The starting design is a 70-residue minibinder, modelled against an SseB protein N-terminal domain-containing protein from Comamonadaceae. Every structure and binding effect here is computed, and none is measured.

Target: MSSDILTALESKLQSAQQGQCSAPELFEEMLASQIIVLLDKPIAEDGRWDPTARPLTLNSPNGFAVMALFTMHEKAAPWVQQAPAHVHALFVDFAWIVRGLAPQVGLVINPGDALGLELQPETAQKLAVAARNLPTA

Starting binder: MSAARYEIIPENEPVRREIDRRMREAKRTEDPEERRRLFREIRRLLEENPGLGYLQQYLDALEEEYRRRQ

Co-folded model of the target and the binder:
Amino acid sequence: MSSDILTALESKLQSAQQGQCSAPELFEEMLASQIIVLLDKPIAEDGRWDPTARPLTLNSPNGFAVMALFTMHEKAAPWVQQAPAHVHALFVDFAWIVRGLAPQVGLVINPGDALGLELQPETAQKLAVAARNLPTA
Amino acid sequence: MSAARYEIIPENEPVRREIDRRMREAKRTEDPEERRRLFREIRRLLEENPGLGYLQQYLDALEEEYRRRQ
Repeated sequence: MSSDILTALESKLQSAQQGQCSAPELFEEMLASQIIVLLDKPIAEDGRWDPTARPLTLNSPNGFAVMALFTMHEKAAPWVQQAPAHVHALFVDFAWIVRGLAPQVGLVINPGDALGLELQPETAQKLAVAARNLPTA
Repeated sequence: MSAARYEIIPENEPVRREIDRRMREAKRTEDPEERRRLFREIRRLLEENPGLGYLQQYLDALEEEYRRRQ
């Protein structure tokens, strides 16, 4: 396959799927990670998410909307084929994403991939609280 | 578990423009009650249009800023 080495987050996702990593351990890794979002407009000149750029958003089969996130470009490629306008990949802090997420919206990491994970809206909001309470030292 | 697919949510452009207009109005108004009504209306539109949920962070930032000024 295109990558023989998992990122730290991908390793935690794999471990969690195998029952080898607790949910708190996985969530801690997620909050410390950068992750890819696919946007429908170019990245802003300052390298930030342009407020008018729409992230790829999907209807979950579980009945809520999710923002799609990706651990690497290869995981995103099939989705760019289905939604070509969303070709603009940006690495963002996962903590920043969850802090700004609407309460009724969940997340899906690597939708359709073996290293995928869906977070329902309630779980995403708990992570948002954790992100806001990150220690200052 | 479910083999059902994720489906791409198309954006509702007229609703997006309505949200943008109300955000601009909320920034311009000097009436705190009008601003609160505009924020509630935007939040309702976001709830009705999950594909626009990414705008929540901008709404929250504006509300917090004006709450601190009040």

An extended binder loop runs along a target strand, with E7 and I9 making backbone hydrogen bonds to target N59 and T57. Beside them, Y6 and I8 lie against target L58 and W79. The binder's third helix covers a second patch, including target P51, P55 and W96. All mutations are in the binder, and the starting design serves as the current lead.

We begin with R5E, E47I and Y54L. R5 grazes target N59 and P61, E47 grazes target Q104, and Y54 rests on target R54 and P55. Compared with the current lead, the variant gives about equivalent predicted binding and is not kept. Its placement is uncertain, so the new contacts are unknown.

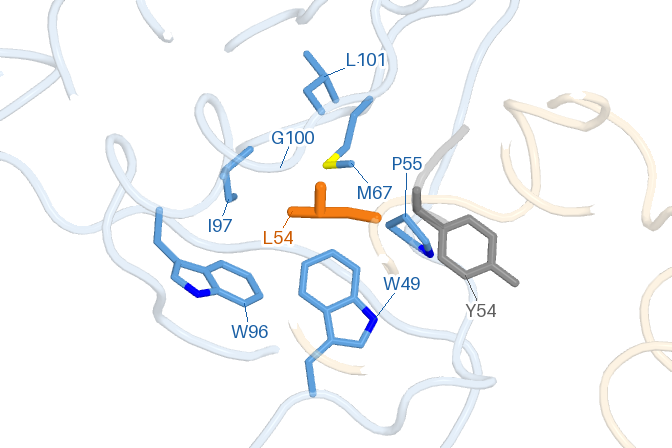
Y54L near target W49, P55 and W96, with the old side chain gray, the new one orange and target residues blue. The close-ups each come from a single predicted structure, whose polar contacts are dashed; the text counts only contacts that most of the models share.

The next variant combines E47K and Y54L with Y58K, replacing a ring that lies on target P51. It is predicted to grip the target less tightly. No reliable pose emerges. Lysine may be a poor substitute for a ring against proline, but its effect is not isolated.

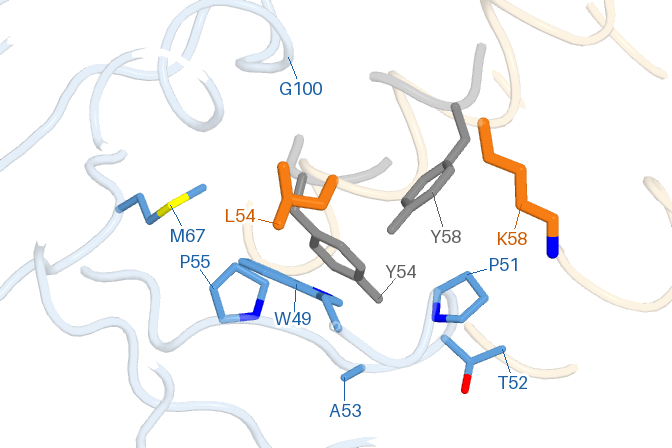
Y54L and Y58K near target W49, P51 and P55.

Now consider E13D, R16Q and Y54F. E13 forms a salt bridge with target R54, R16 brushes target P51, T52 and R54, and Y54 lies on target R54 and P55. In the model, this variant associates less readily than the current lead. The pose is unresolved, though the shorter aspartate might struggle to reach the arginine.

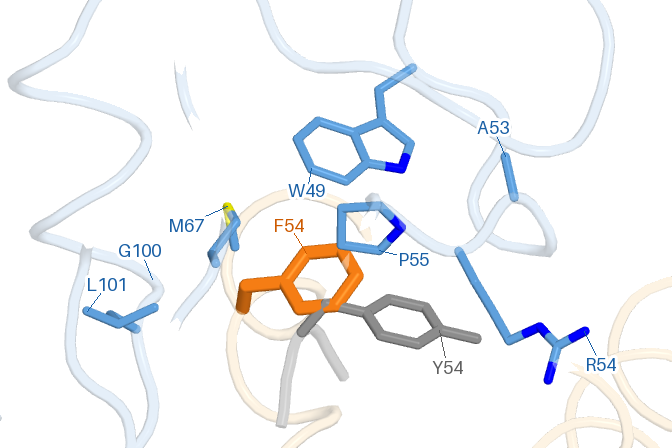
Y54F near target R54 and P55.

R5W, I8F and E13Q alter the grazing arginine, the salt-bridging glutamate and an isoleucine nestled among target L56, L58, W79 and Q82. The variant is expected to fall short of the current lead. Its pose is also uncertain, and added bulk and lost charge are both possible causes.

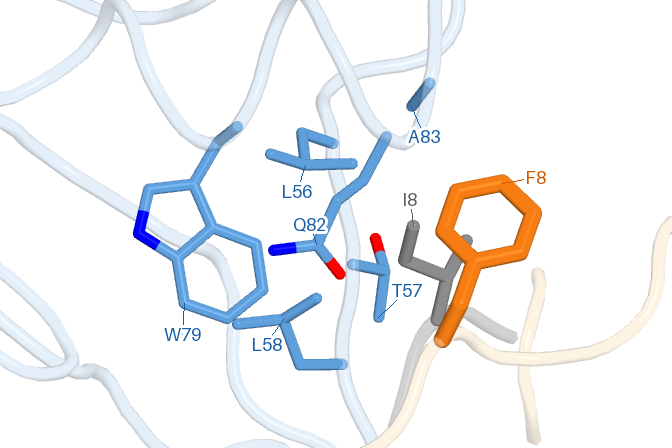
I8F among target L56, L58, W79 and Q82.

I9T changes a single residue, one that pairs with the backbone of target T57 and lies against target L58, N59 and A65. It produces looser predicted binding, with no dependable pose. Threonine can make the same backbone bonds, so the likely cost is its smaller, more polar side chain.

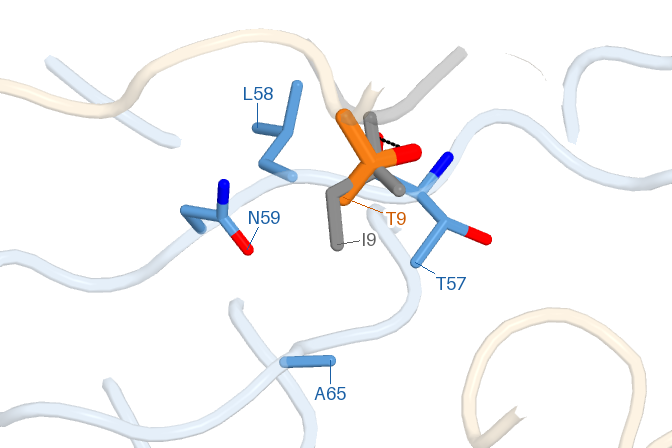
I9T beside target T57, L58, N59 and A65.

L52W enlarges a third-helix residue that has no steady target contact. This form is predicted to grip more tightly and becomes the current lead. W52 lies on target T52 and R54, its broad ring probably covering surface that leucine cannot reach. Binder R16 gains a salt bridge to target D40, while binder L46 loses its backbone bond to target Q104.

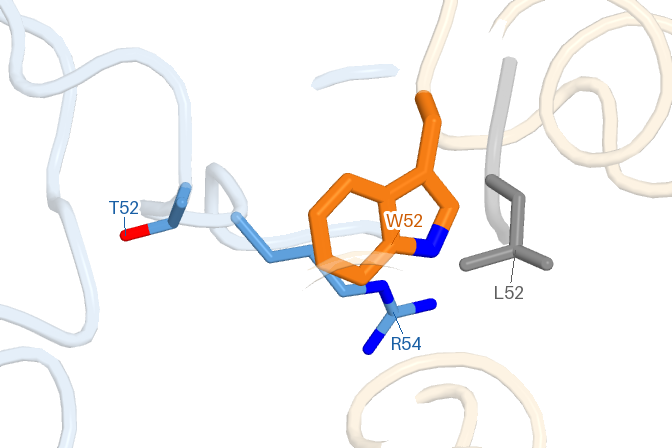
L52W beside target T52 and R54.

With W52 in place, we try Y6H, E11I and Y54E. Y6 spreads over target L58, P61, V66, V108 and P111 and hydrogen-bonds to target E118. E11 sits near the like charge of target D40, and Y54 now touches target W49. The variant is predicted to associate about as readily as the current lead, which stays. H6 keeps the hydrogen bond but covers less surface, I11 meets target D40 and H86, and E54 only skims the target. Relief of charge repulsion may offset the lost packing.

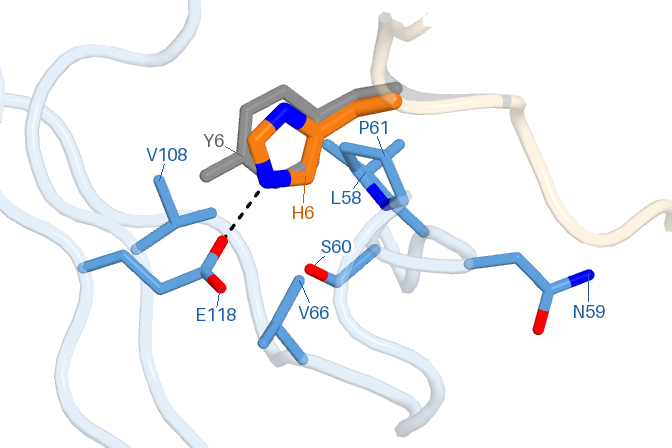
Y6H among target L58, P61, V108 and E118.

R5M, I9L and P50Q replace residues resting, respectively, on target P61, the strand around target T57, and target Q104 and V105. The variant is expected to roughly equal the current lead and is set aside. M5 makes only glancing contact, and Q50 retains target Q104. L9 preserves the backbone bonds and strand packing, suggesting that a similarly sized hydrophobic residue can serve here.

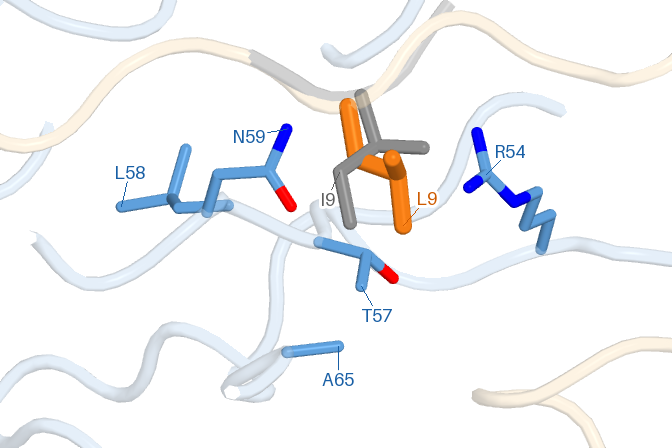
I9L beside target T57, L58 and N59.

Next come M1Q, Y6R and I9E. M1 only skims the target near G112, whereas Y6 and I9 make the broad loop contacts already described. Predicted binding is far looser, and no pose can be trusted. Placing charges on two largely nonpolar contact surfaces is a plausible cause, though neither is tested alone.

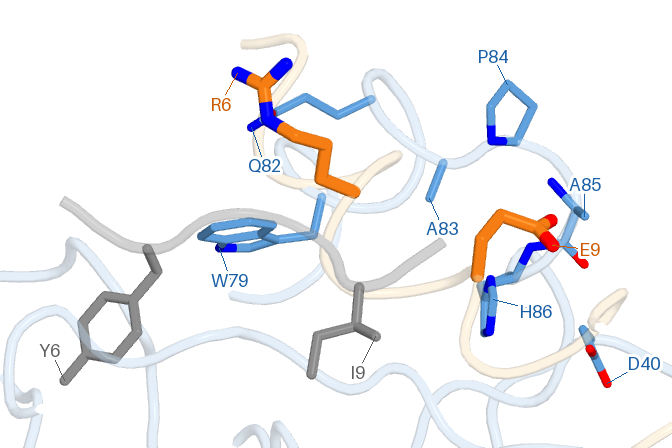
The Y6R and I9E variant laid onto the earlier design's pose, with target D40, W79, Q82 and H86 drawn.

Another variant joins I9T, at the target strand, with Y54W and L55R, whose original residues touch target W49 and P51. It is predicted to grip less tightly, and its placement is unclear. I9T is unfavorable on its own, so this tells us little about the helix mutations.

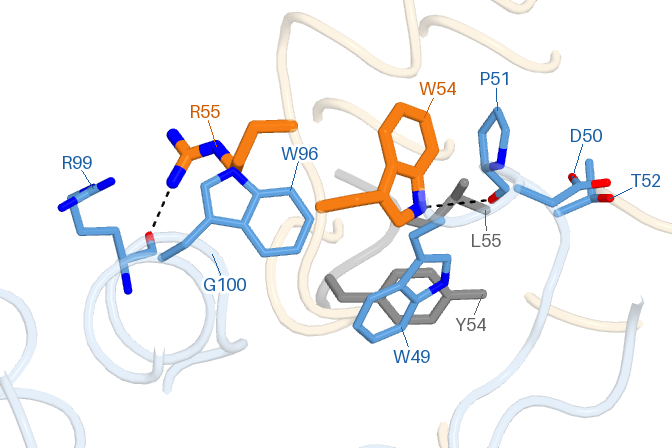
Y54W and L55R near target W49, P51 and W96.

I8F now appears alone, at the site formed by target L56, L58, W79 and Q82. The modelled variant associates less readily than the current lead. There is no reliable pose to inspect, but a rigid ring may fit poorly where the compact isoleucine sits.

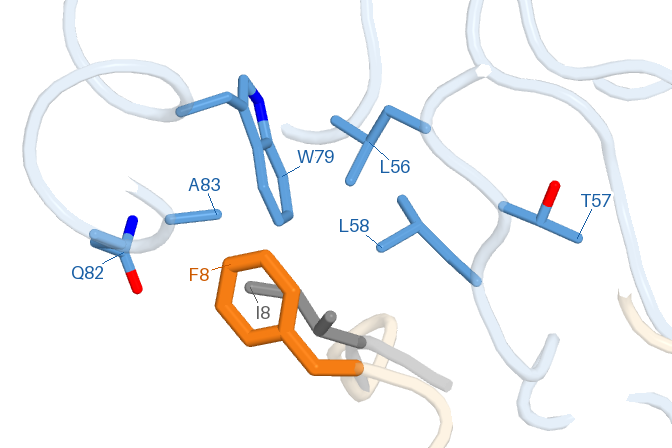
I8F beside target L56, L58, W79 and Q82.

E7S shortens a residue that binds target N59 through its backbone. The variant is expected to about match the current lead and is not adopted. S7 keeps that bond and adds another to the same asparagine, without evident benefit. The backbone seems to do the main work here.

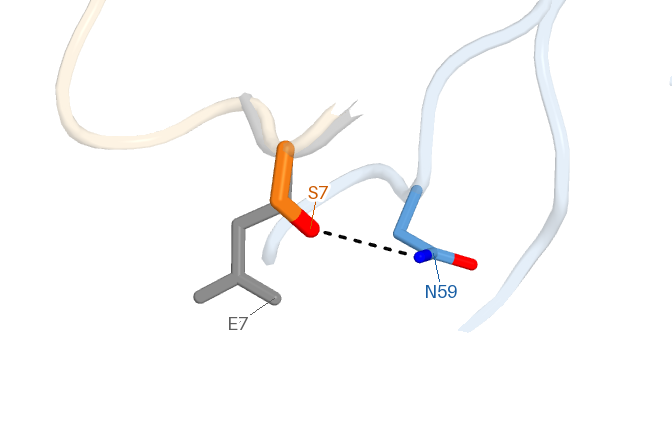
E7S beside target N59.

Now take E47R, Q57M and Y58F. E47 grazes target Q104. Q57 touches target W96 and G100 and hydrogen-bonds to the W96 backbone, while Y58 lies on target W49 and P51 and bonds to the W49 backbone. Together the mutations produce far tighter predicted binding, and all three enter the current lead.

R47 remains peripheral. M57 nestles among target W49, W96, I97 and G100 and makes a backbone bond with that glycine, while F58 extends its contacts to target W96. Binder P10, G51 and Y54 also gain hydrogen bonds. Nonpolar side chains appear to suit this tryptophan-lined patch, although no single mutation can take the credit.

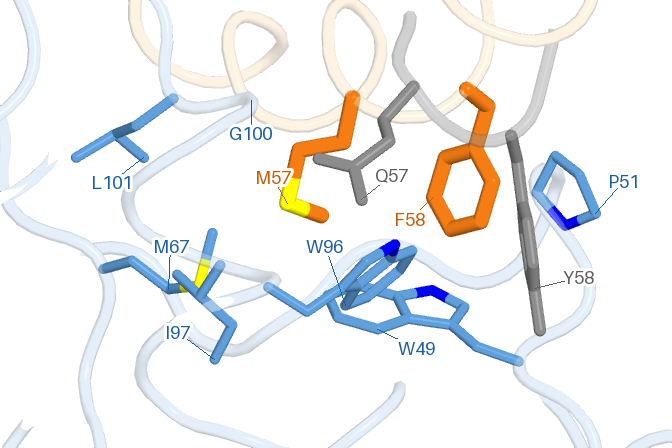
Q57M and Y58F among target W49, P51, W96 and G100.

R5I replaces the arginine that brushes target N59 and P61. This form is predicted to grip far less tightly. I5 brushes the same residues, and binder P10 loses its backbone bond to target R54. These small changes do not explain so large a drop, particularly as earlier variants with glutamate or methionine here hold level.

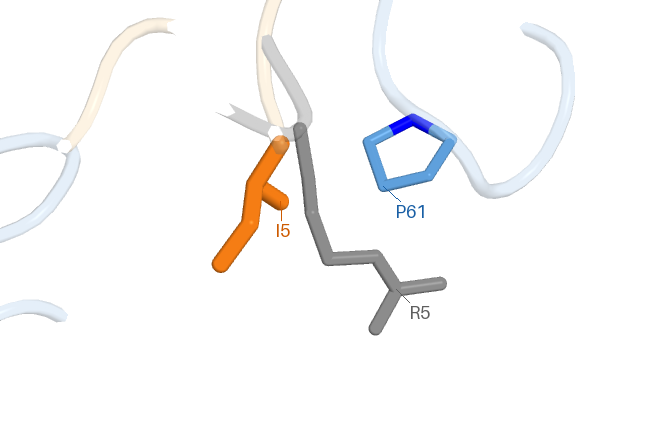
R5I beside target P61.

E7A, I8W and L55W change the backbone partner of target N59, the isoleucine against target L56 and L58, and a leucine on target P51. The variant is predicted to associate far less readily, and its pose is undetermined. Crowding at binder position 8 would agree with the I8F result, but the other mutations may contribute.

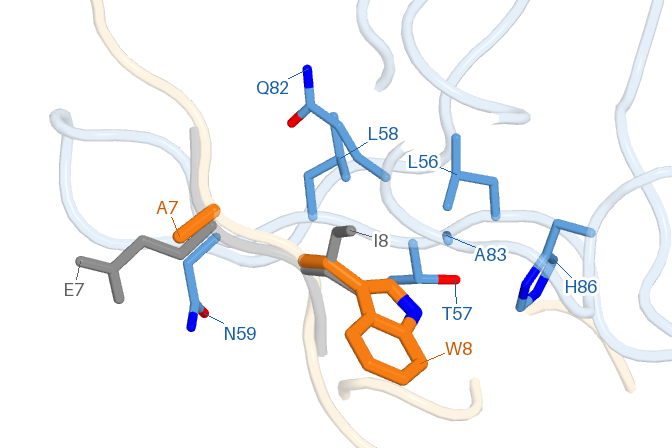
I8W and E7A near target L56, L58, N59 and Q82.

Q56M changes a glutamine resting on target A102. The variant is expected to surpass the current lead and takes its place. M56 touches the same alanine, while binder R16 loses its bonds to target D40 and T52. A long, nonpolar side chain plausibly suits the alanine's methyl group better than an amide does.

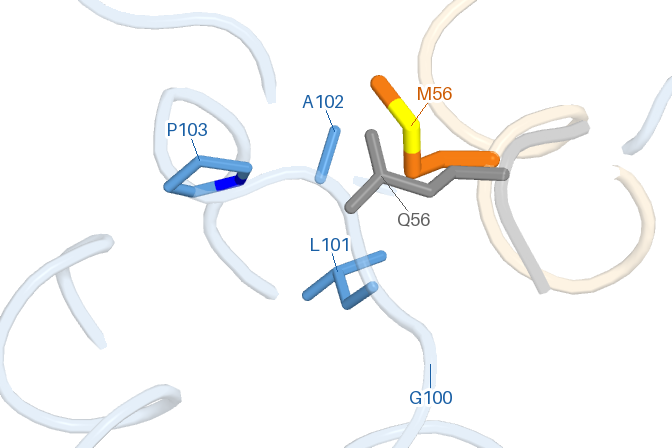
Q56M beside target A102 and P103.

M56T puts threonine in place of that methionine on target A102. Predicted binding is far looser, so M56 stays. T56 still touches the alanine, and binder Y6 loses contact with target W79. The contacts explain little, but threonine is short, polar and branched near the backbone, and may support the helix less well than methionine or glutamine.

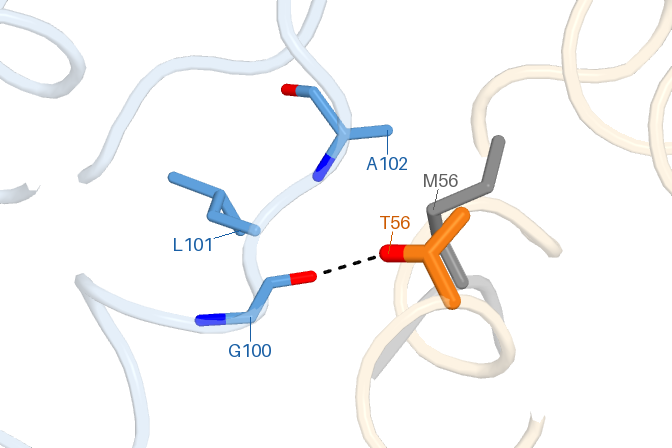
M56T beside target G100, L101 and A102.

The best design overall carries E47R, L52W, Q56M, Q57M and Y58F. It has a confidently modelled interface and is predicted to bind far better than the starting design.

Final binder: MSAARYEIIPENEPVRREIDRRMREAKRTEDPEERRRLFREIRRLLRENPGWGYLMMFLDALEEEYRRRQ

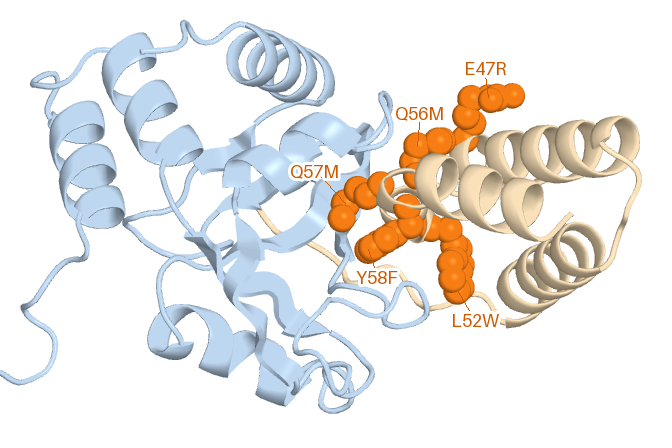
The final complex, with the target pale blue, the binder pale orange and side chains that differ from the start as orange spheres.

For this target, the predictions favor a binder loop that pairs with target T57 and N59 through the backbones of positions 9 and 7. Around that pairing, they favor a ring at position 6 that can hydrogen-bond to target E118, a compact isoleucine at 8, and isoleucine or possibly leucine at 9. On the third helix, they favor tryptophan at 52 against target R54, methionine at 56 against target A102, and, as tested together with R47, methionine at 57 and phenylalanine at 58 against target W49 and W96.

The predictions argue against aromatic bulk at binder position 8, threonine at 9 or 56, and isoleucine at 5. Charges at 6 and 9 also look unfavorable, though that evidence comes from a single combined variant.